# Fitting an antibody to a cyclophilin-like domain

How does an antibody hold a surface where alanines and prolines lie among aspartates, amides and an arginine? Nonpolar groups benefit from being covered, while polar groups need new partners for the water they give up. This site, mostly loop and helix, belongs to a cyclophilin-like domain-containing protein from an unclassified Tessaracoccus.

The target sequence is: MTLRFLTAFALTAVAATVSACSTAGGSEMTLDLSLNTTPAMVAQLPDTLSFSDRMGTAQVAQLPDALNVAGDPMTNYEPGDVGYSPVERSLVVFLTAGAGEAAADLVKVGRVDSGLGDLSNCVLDCEVALVSTVTPTVS

The starting antibody Fv is: VH: EVQLVESGGGLVQPGGSLRLSCAASGFTLSKHSLSWVRQAPGKGLEWVATIYGSKGVAYYLDSVKGRFTISRDSSKNTLYLQMNSLRAEDTAVYYCAPSPNSPLGYWGQGTLVTVSS VL: DIQMTQSPSSLSASVGDRVTITCKASQNTNNPVAWYQQKPGKAPKTLIYLTSILQTGVPSRFSGSGSGTDFTLTISSLQPEDFATYFCLQDSLESSTFGQGTKVEIK

Here is the predicted structure of the unmutated complex.
Amino acid sequence: MTLRFLTAFALTAVAATVSACSTAGGSEMTLDLSLNTTPAMVAQLPDTLSFSDRMGTAQVAQLPDALNVAGDPMTNYEPGDVGYSPVERSLVVFLTAGAGEAAADLVKVGRVDSGLGDLSNCVLDCEVALVSTVTPTVS
Amino acid sequence: EVQLVESGGGLVQPGGSLRLSCAASGFTLSKHSLSWVRQAPGKGLEWVATIYGSKGVAYYLDSVKGRFTISRDSSKNTLYLQMNSLRAEDTAVYYCAPSPNSPLGYWGQGTLVTVSS
Amino acid sequence: DIQMTQSPSSLSASVGDRVTITCKASQNTNNPVAWYQQKPGKAPKTLIYLTSILQTGVPSRFSGSGSGTDFTLTISSLQPEDFATYFCLQDSLESSTFGQGTKVEIK
Repeated sequence: MTLRFLTAFALTAVAATVSACSTAGGSEMTLDLSLNTTPAMVAQLPDTLSFSDRMGTAQVAQLPDALNVAGDPMTNYEPGDVGYSPVERSLVVFLTAGAGEAAADLVKVGRVDSGLGDLSNCVLDCEVALVSTVTPTVS
Repeated sequence: EVQLVESGGGLVQPGGSLRLSCAASGFTLSKHSLSWVRQAPGKGLEWVATIYGSKGVAYYLDSVKGRFTISRDSSKNTLYLQMNSLRAEDTAVYYCAPSPNSPLGYWGQGTLVTVSS
Repeated sequence: DIQMTQSPSSLSASVGDRVTITCKASQNTNNPVAWYQQKPGKAPKTLIYLTSILQTGVPSRFSGSGSGTDFTLTISSLQPEDFATYFCLQDSLESSTFGQGTKVEIK
């Protein structure tokens, strides 16, 4: 059973870990998006994404523009794994370990390097700043 | 409703400059990647430049590198193309369009640039 | 640089015909292709992006497919309003290349 909190950076960030969020109104996250991607793909990402909880299993953010990501579908996942859904045009950040339907039609694109704890407290429409993104060195 | 409206075209002599504008409405321009595409009279389409993401990384057609600059102003929700050192072969209708990976399928109606003595 | 060669340059077909337009890339880059329609005197509009994703509001008779160097746009049952010129575009994000266009005429 997943414990969740609405993201409020003052007092509601009292859960297990207070993030090093220094920007007003948002959490921060660092991603390693070096799987099945190119530097140009990662450059398309906005500075902020809006995440919402999916069944306590993952946090999901729809992208403004699609990524042309190709690769084998994910078959399992661990906390911090990042997948991309072409059907939903979304990044999916897993909070739990598992297999099956939650990873269906996703291609793994990377992992969260930092900020997963704050993200796990999100319920709906949580703005998250992408502070740093690791990309492939050359495509 | 999503709209893109180009302006700033006109007649200019070789070596001159123009700045094209593309006013966006119905979406936040700075969240999307946007392109300029041109079409010489009676010819096909030619990609000119794209600006990506909120950081504004830009790429250009080789023949316009160093002469053209794509940019935007988030406060005005407007895309720009600064065209310097214009040549006769730059004569075309210039369209503002979403990048090819965008779910936005609407193009502007274009603005004519004529480079002639 | 990638070159995109469309074929045919023009075609004439009857209402109800299945029409296929192809684009061949000069090399395999794993980059997607978009397809555009342009009617005389009008701005282009997007039909297909990311090789096979149908743009919202585009009739389901249009479809895109392909991989490697060979890409196709198919109109399963040509309609009178499909008279237009069609362009493919291969997009590497760092550059994009249009095909030369295919003019579709309806008998």

H: and L: mark the binder's heavy and light chains, and residues without a prefix belong to the target. Numbering is sequential along each chain. Every structure and binding outcome here is a prediction from a modelled interface, and none is measured. Each variant is compared with the parent, the best design so far.

## H:S33G

Problem: H:Ser33, in CDR-H1, hydrogen-bonds through its backbone to Asp65. Is the H:S33G variant predicted to bind less well than the parent?

Solution: Yes, far less well, and it is set aside. No reliable binding geometry emerges. Glycine retains the backbone atoms needed for that bond, so the contact alone does not explain the loss.

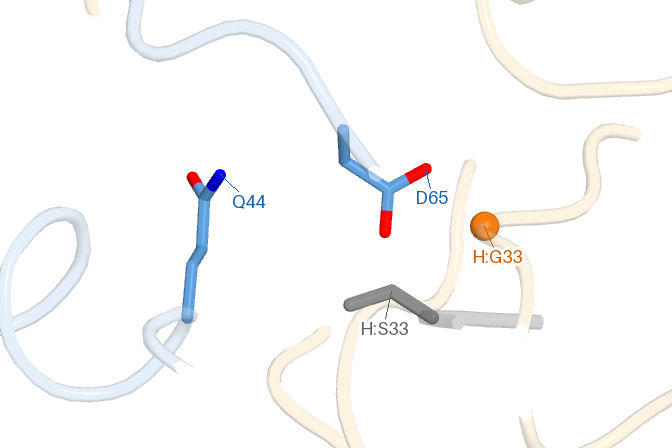
H:S33G is shown with Gln44 and Asp65, with the old side chain gray, the new one orange and target residues blue. In every panel, a dashed line is a polar contact in that particular model; a bond that most other predictions lack is treated as absent in the text.

## L:N31R

Problem: L:Asn31, in CDR-L1, grazes Asn68. Does L:N31R weaken the modelled interaction?

Solution: Yes, severely, and the parent stays. The variant cannot be placed on the target with confidence. A long, charged arginine may be hard to accommodate here.

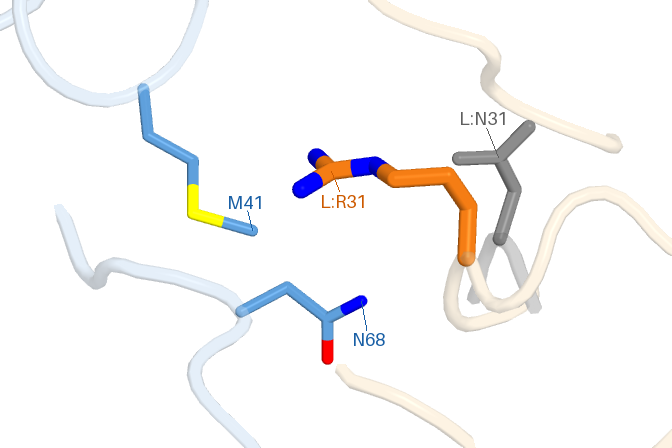
L:N31R is laid onto the parent's pose beside Met41 and Asn68.

## H:S33P/H:Y52R

Problem: The H:Ser33 backbone bonds to Asp65, and H:Tyr52, in CDR-H2, rests against Gln44. What is the expected outcome of H:S33P/H:Y52R?

Solution: Binding is likely much impaired, and the pair is dropped. There is no dependable complex to inspect. Proline removes the backbone NH, a possible donor to Asp65, while arginine puts a charge in place of a ring. Either could be responsible.

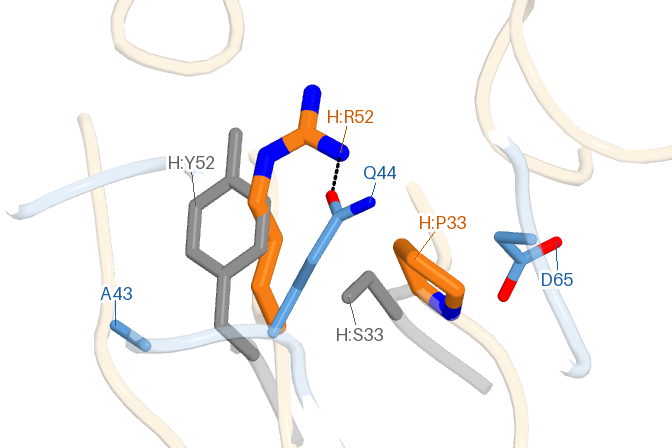
H:S33P/H:Y52R is shown with Ala43, Gln44 and Asp65.

## H:G53V

Problem: H:Gly53, in CDR-H2, only brushes Ala43, Gln44 and Leu45. Does H:G53V give a better, worse or equivalent predicted binder?

Solution: About equivalent, so glycine stays. Valine lies against Leu45 and Pro46. Its neighbour H:Ser54 gains packing and a backbone-to-backbone bond with Ala43 but loses its hydrogen bond to Asp47. The gains and the loss may cancel.

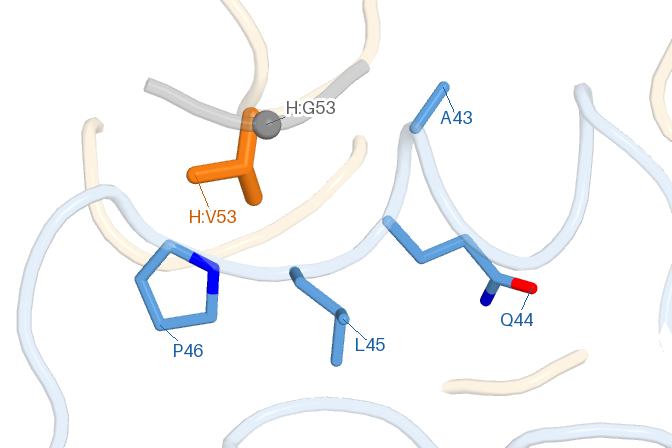
H:G53V is shown with Ala43, Gln44, Leu45 and Pro46.

## H:S102Y/L:P32R

Problem: H:Ser102, in CDR-H3, hydrogen-bonds to Asp65, and L:Pro32, in CDR-L1, sits against Asn68. Does H:S102Y/L:P32R help predicted binding, hurt it, or neither?

Solution: It hurts badly and is not kept. No convincing arrangement is found. Both new side chains are much larger, so crowding at either position is plausible.

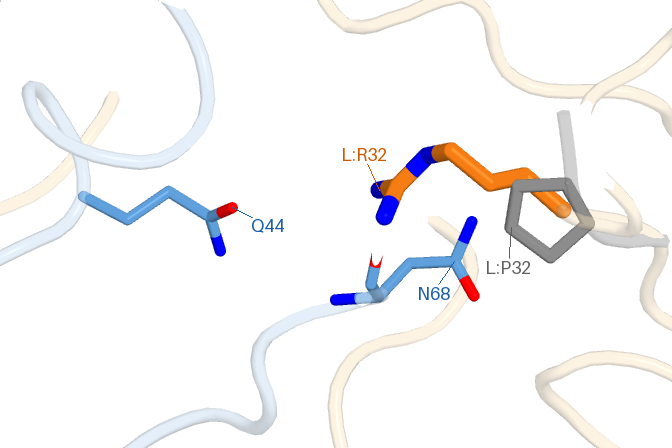
L:P32R is laid onto the parent's pose beside Gln44 and Asn68.

## H:Y52F/H:S54A

Problem: In CDR-H2, H:Tyr52 meets Gln44, while H:Ser54 touches and hydrogen-bonds to Asp47. Is H:Y52F/H:S54A expected to bind less well than the parent?

Solution: No, about as well, and the parent stands. Phenylalanine covers Ala40, Ala43 and Gln44, and alanine still touches Asp47 without the bond. L:Leu93 loses contact with Gln44. Neither hydroxyl appears essential, though broader packing may be compensating.

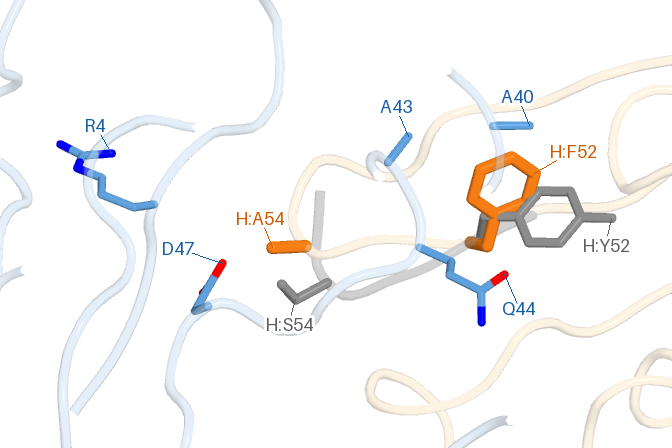
H:Y52F/H:S54A is shown with Arg4, Ala40, Ala43, Gln44 and Asp47, with the parent laid onto the new pose.

## H:Y52D/H:S102A

Problem: H:Tyr52 lies against Gln44, and H:Ser102 bonds to Asp65. Does H:Y52D/H:S102A weaken the computed interaction?

Solution: Yes, greatly, so the parent remains. The variant has no trustworthy placement. Aspartate brings charge to a partly nonpolar patch, and alanine removes a hydroxyl suited to a carboxylate. Either or both may be costly.

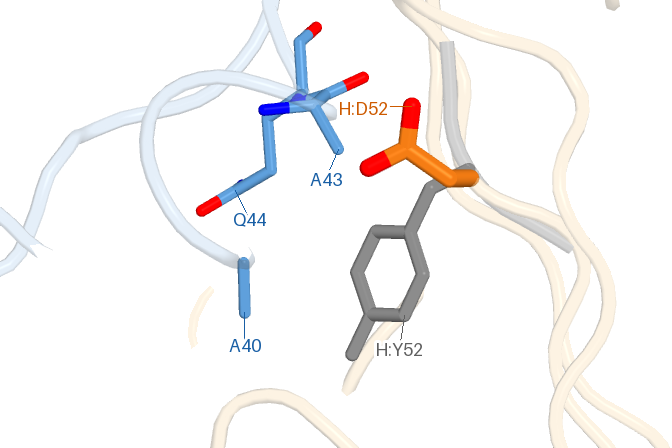
H:Y52D is laid onto the parent's pose beside Ala40, Ala43 and Gln44.

## H:K55A/L:S92T

Problem: H:Lys55, in CDR-H2, skims Asp47, and L:Ser92, in CDR-L3, has no consistent target contact. What should we expect of H:K55A/L:S92T?

Solution: Binding is likely much impaired, and neither replacement is kept. The bound geometry becomes uncertain, which such sparse contacts do not explain. Lost attraction to Asp47 is one possibility, and a loop disturbed by branched threonine is another.

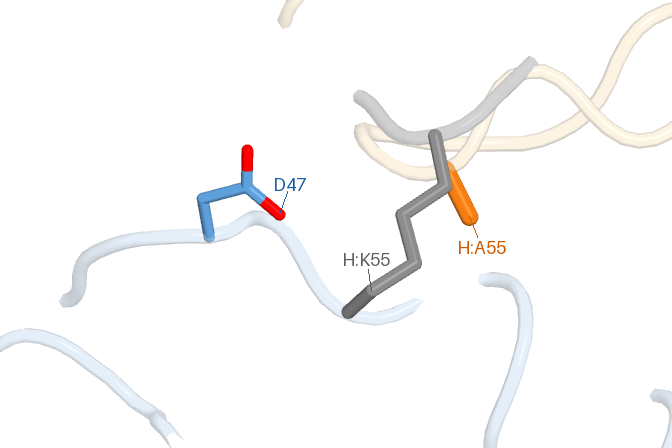
H:K55A is laid onto the parent's pose beside Asp47.

## L:L50M/L:L93P

Problem: L:Leu50, in CDR-L2, contacts Ala66 and Asn68, while L:Leu93, in CDR-L3, covers Ala40, Met41 and Gln44. Is L:L50M/L:L93P a better, worse or equivalent predicted binder?

Solution: Roughly equivalent, and both leucines stay. Methionine keeps the same partners, as suits a similarly nonpolar residue. Proline reaches only Ala40, suggesting that some packing on this helix is dispensable.

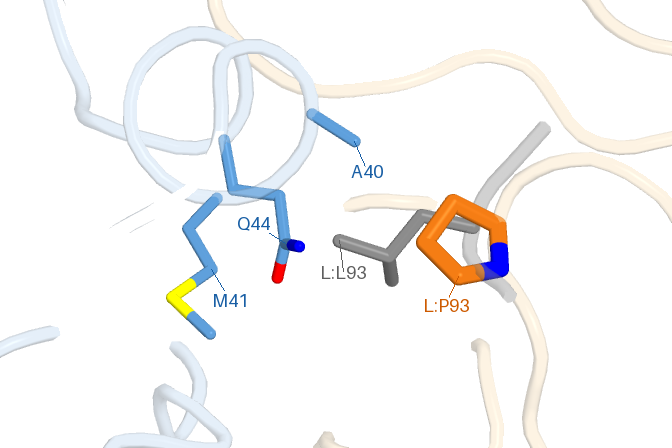
L:L93P is shown with Ala40, Met41 and Gln44.

## H:N101M/L:L50Q

Problem: H:Asn101, in CDR-H3, touches Ala66 and bonds to its backbone through both side chain and backbone. L:Leu50 contacts Ala66 and Asn68. Is H:N101M/L:L50Q helpful, harmful or neutral for modelled binding?

Solution: Essentially neutral, leaving the parent in place. Methionine keeps the backbone-to-backbone bond and stretches along Ala66, Leu67 and Asn68, while glutamine touches only Ala66. The added packing may offset the lost side-chain bond and light-chain contact.

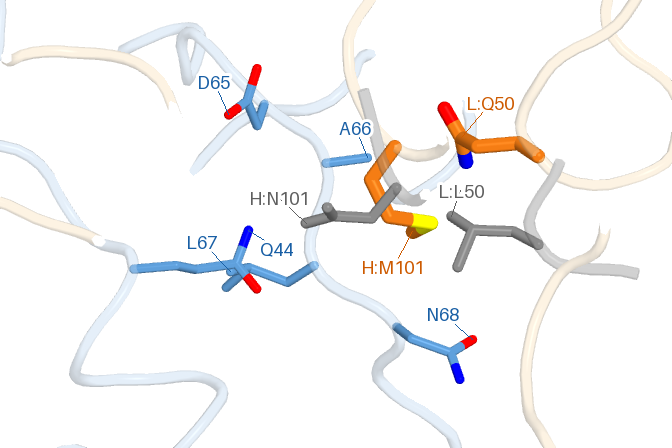
H:N101M/L:L50Q is shown with Gln44, Asp65, Ala66, Leu67 and Asn68.

## H:K31E/H:S33G

Problem: In CDR-H1, H:Lys31 leans on Pro64, and the H:Ser33 backbone bonds to Asp65. Is H:K31E/H:S33G predicted to bind less well than the parent?

Solution: No, it is predicted to bind better and becomes the parent. Glutamate still leans on Pro64, and glycine keeps the backbone bond. Since H:S33G alone fares far worse, glutamate makes the difference when glycine is present, though its effect alone is untested. The unchanged contacts do not reveal why reversing this charge helps.

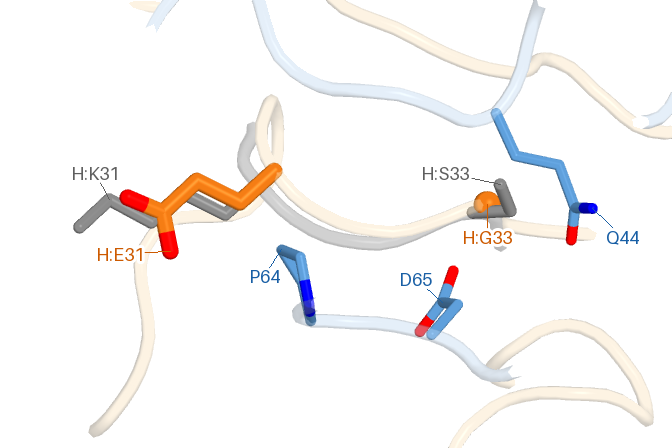
H:K31E/H:S33G is shown with Gln44, Pro64 and Asp65.

## H:S102K/L:Y49Q

Problem: H:Ser102 bonds to Asp65, and the framework residue L:Tyr49 just reaches Arg89. Does H:S102K/L:Y49Q weaken the predicted interaction?

Solution: Yes, sharply, and the pair is discarded. No credible complex results. Lysine complements Asp65 in charge but may be too long for serine's place, and losing the framework ring could also matter.

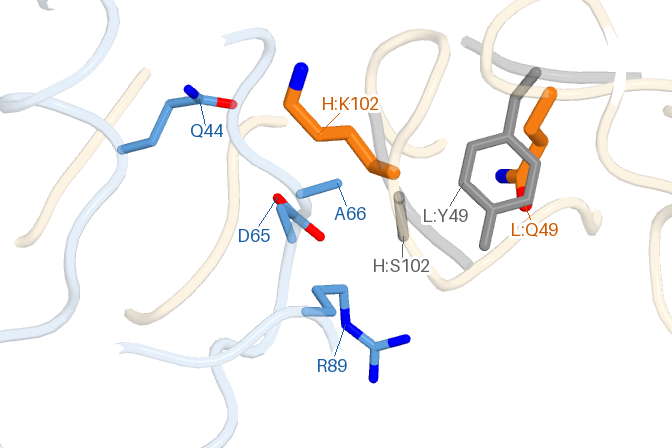
H:S102K/L:Y49Q is laid onto the parent's pose beside Gln44, Asp65, Ala66 and Arg89.

## H:Y59T/H:P103R

Problem: H:Tyr59, in CDR-H2, lightly touches Ala40, and H:Pro103, in CDR-H3, rests on Arg89. What is the expected outcome of H:Y59T/H:P103R?

Solution: Binding is likely much impaired, so the parent holds. The variant's position on the target is unresolved. Arginine could repel Arg89, and removing proline could loosen the loop, but the threonine may share the blame.

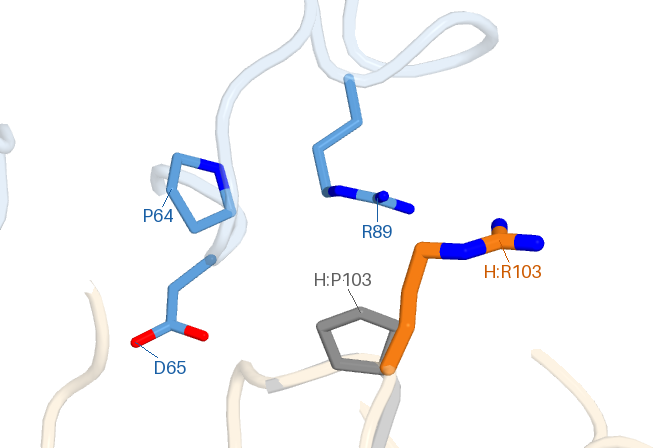
H:P103R is laid onto the parent's pose beside Pro64, Asp65 and Arg89.

## H:Y52L/L:N30D

Problem: In the current parent, H:Tyr52 covers Ala43 and Gln44, and L:Asn30, in CDR-L1, bonds through its backbone to Asn68. Is H:Y52L/L:N30D a better, worse or equivalent predicted binder?

Solution: Better, and both replacements carry forward. Leucine settles against Ala40, while aspartate merely grazes Ala70. H:Ser54 gains a bond to the Leu45 backbone, H:Lys55 meets Ala43, and H:Tyr59 presses on Ala40. Packing is lost between H:Ser54 and Asp47 and between L:Leu93 and Gln44. The smaller leucine may let CDR-H2 fit the helix more closely, but neither replacement is tested alone.

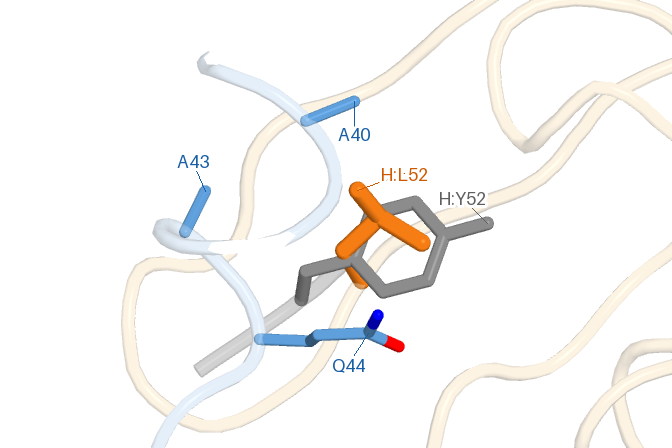
H:Y52L is shown with Ala40, Ala43 and Gln44.

## L:D91P/L:L93N

Problem: In CDR-L3, L:Asp91 hydrogen-bonds to Asn68, and L:Leu93 covers Ala40 and Met41. Does L:D91P/L:L93N help computed binding, hurt it, or neither?

Solution: It hurts greatly and is left behind. Proline makes no lasting target contact, and asparagine instead touches and bonds to Thr38. H:Leu52 gains packing with Ala43 and H:Ser54 with Asp47, but H:Lys55 and H:Tyr59 lose their helix packing, and the H:Asn101 side chain loses its bond to Ala66. The new contacts apparently cannot repay the lost bonds and nonpolar cover.

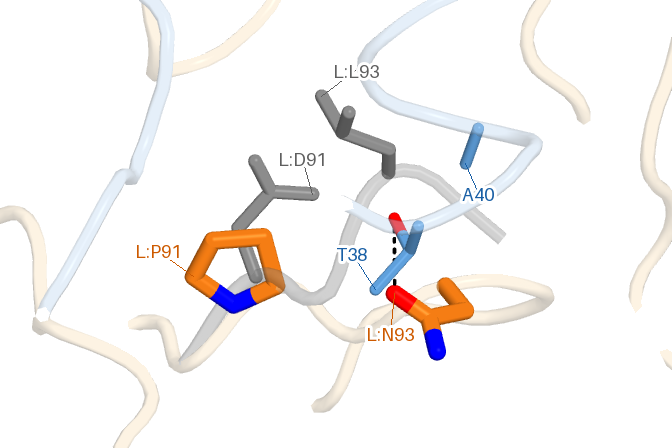
L:D91P/L:L93N is shown with Thr38 and Ala40, with the parent laid onto the new pose.

## H:N101Y

Problem: H:Asn101 touches Ala66 and pairs with it backbone to backbone, while its side chain bonds to Gln44 and the Ala66 backbone. Is H:N101Y expected to bind less well than the parent?

Solution: No, it is expected to bind better and is kept. Tyrosine preserves the backbone pairing and lies across Ala66 and Asn68. H:Leu52 gains Ala43, and H:Ser54 touches Asp47 and bonds to its backbone, while H:Lys55 and H:Tyr59 lose their helix packing. The broad, rigid ring may more than repay the lost side-chain bonds. Methionine also packs here without a net gain, but in a different parent and alongside another replacement.

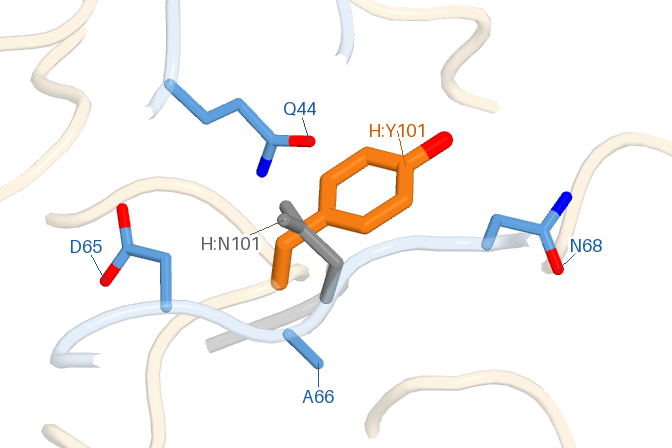
H:N101Y is shown with Gln44, Asp65, Ala66 and Asn68.

## What the target asks of a binder

The best design carries H:K31E/H:S33G/H:Y52L/H:N101Y/L:N30D. Its interface is modelled with confidence, and its predicted binding is far better than that of the starting antibody.

Its sequence is: VH: EVQLVESGGGLVQPGGSLRLSCAASGFTLSEHGLSWVRQAPGKGLEWVATILGSKGVAYYLDSVKGRFTISRDSSKNTLYLQMNSLRAEDTAVYYCAPSPYSPLGYWGQGTLVTVSS VL: DIQMTQSPSSLSASVGDRVTITCKASQNTDNPVAWYQQKPGKAPKTLIYLTSILQTGVPSRFSGSGSGTDFTLTISSLQPEDFATYFCLQDSLESSTFGQGTKVEIK

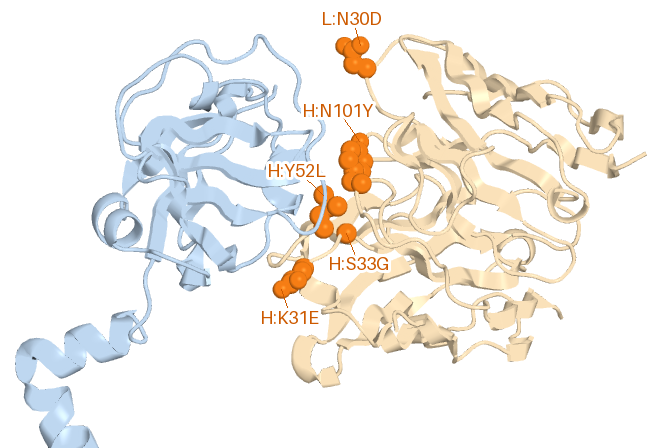
The final complex shows the target in pale blue and the binder in pale orange, with side chains that differ from the start as orange spheres.

Along the target loop from Pro64 to Asn68, the predictions favor backbone hydrogen bonds surrounded by close packing. H:Glu31 and H:His32 cover Pro64, while H:His32, the H:Gly33 backbone and the small hydroxyl side chain of H:Ser102 bond to Asp65. That glycine is favored only in the company of H:Glu31. Aromatic H:Tyr101 pairs with the Ala66 backbone and reaches Asn68, which also meets L:Pro32 and the L:Asp30 backbone.

On the helix from Ala40 to Gln44, they favor nonpolar side chains, supplied by H:Leu52, H:Val57 and L:Leu93, with L:Glu94 also touching Ala40. A small residue, H:Ser54, fits beside Pro46 and Asp47, and uncharged H:Pro103 rests against Arg89.

The predictions argue against arginine in place of L:Asn31. They also disfavor variants that put a charge at heavy position 52, replace H:Ser102, set arginine against Arg89, or carry H:K55A/L:S92T or L:D91P/L:L93N. Those warnings come from paired replacements, so the cost of each single change remains uncertain.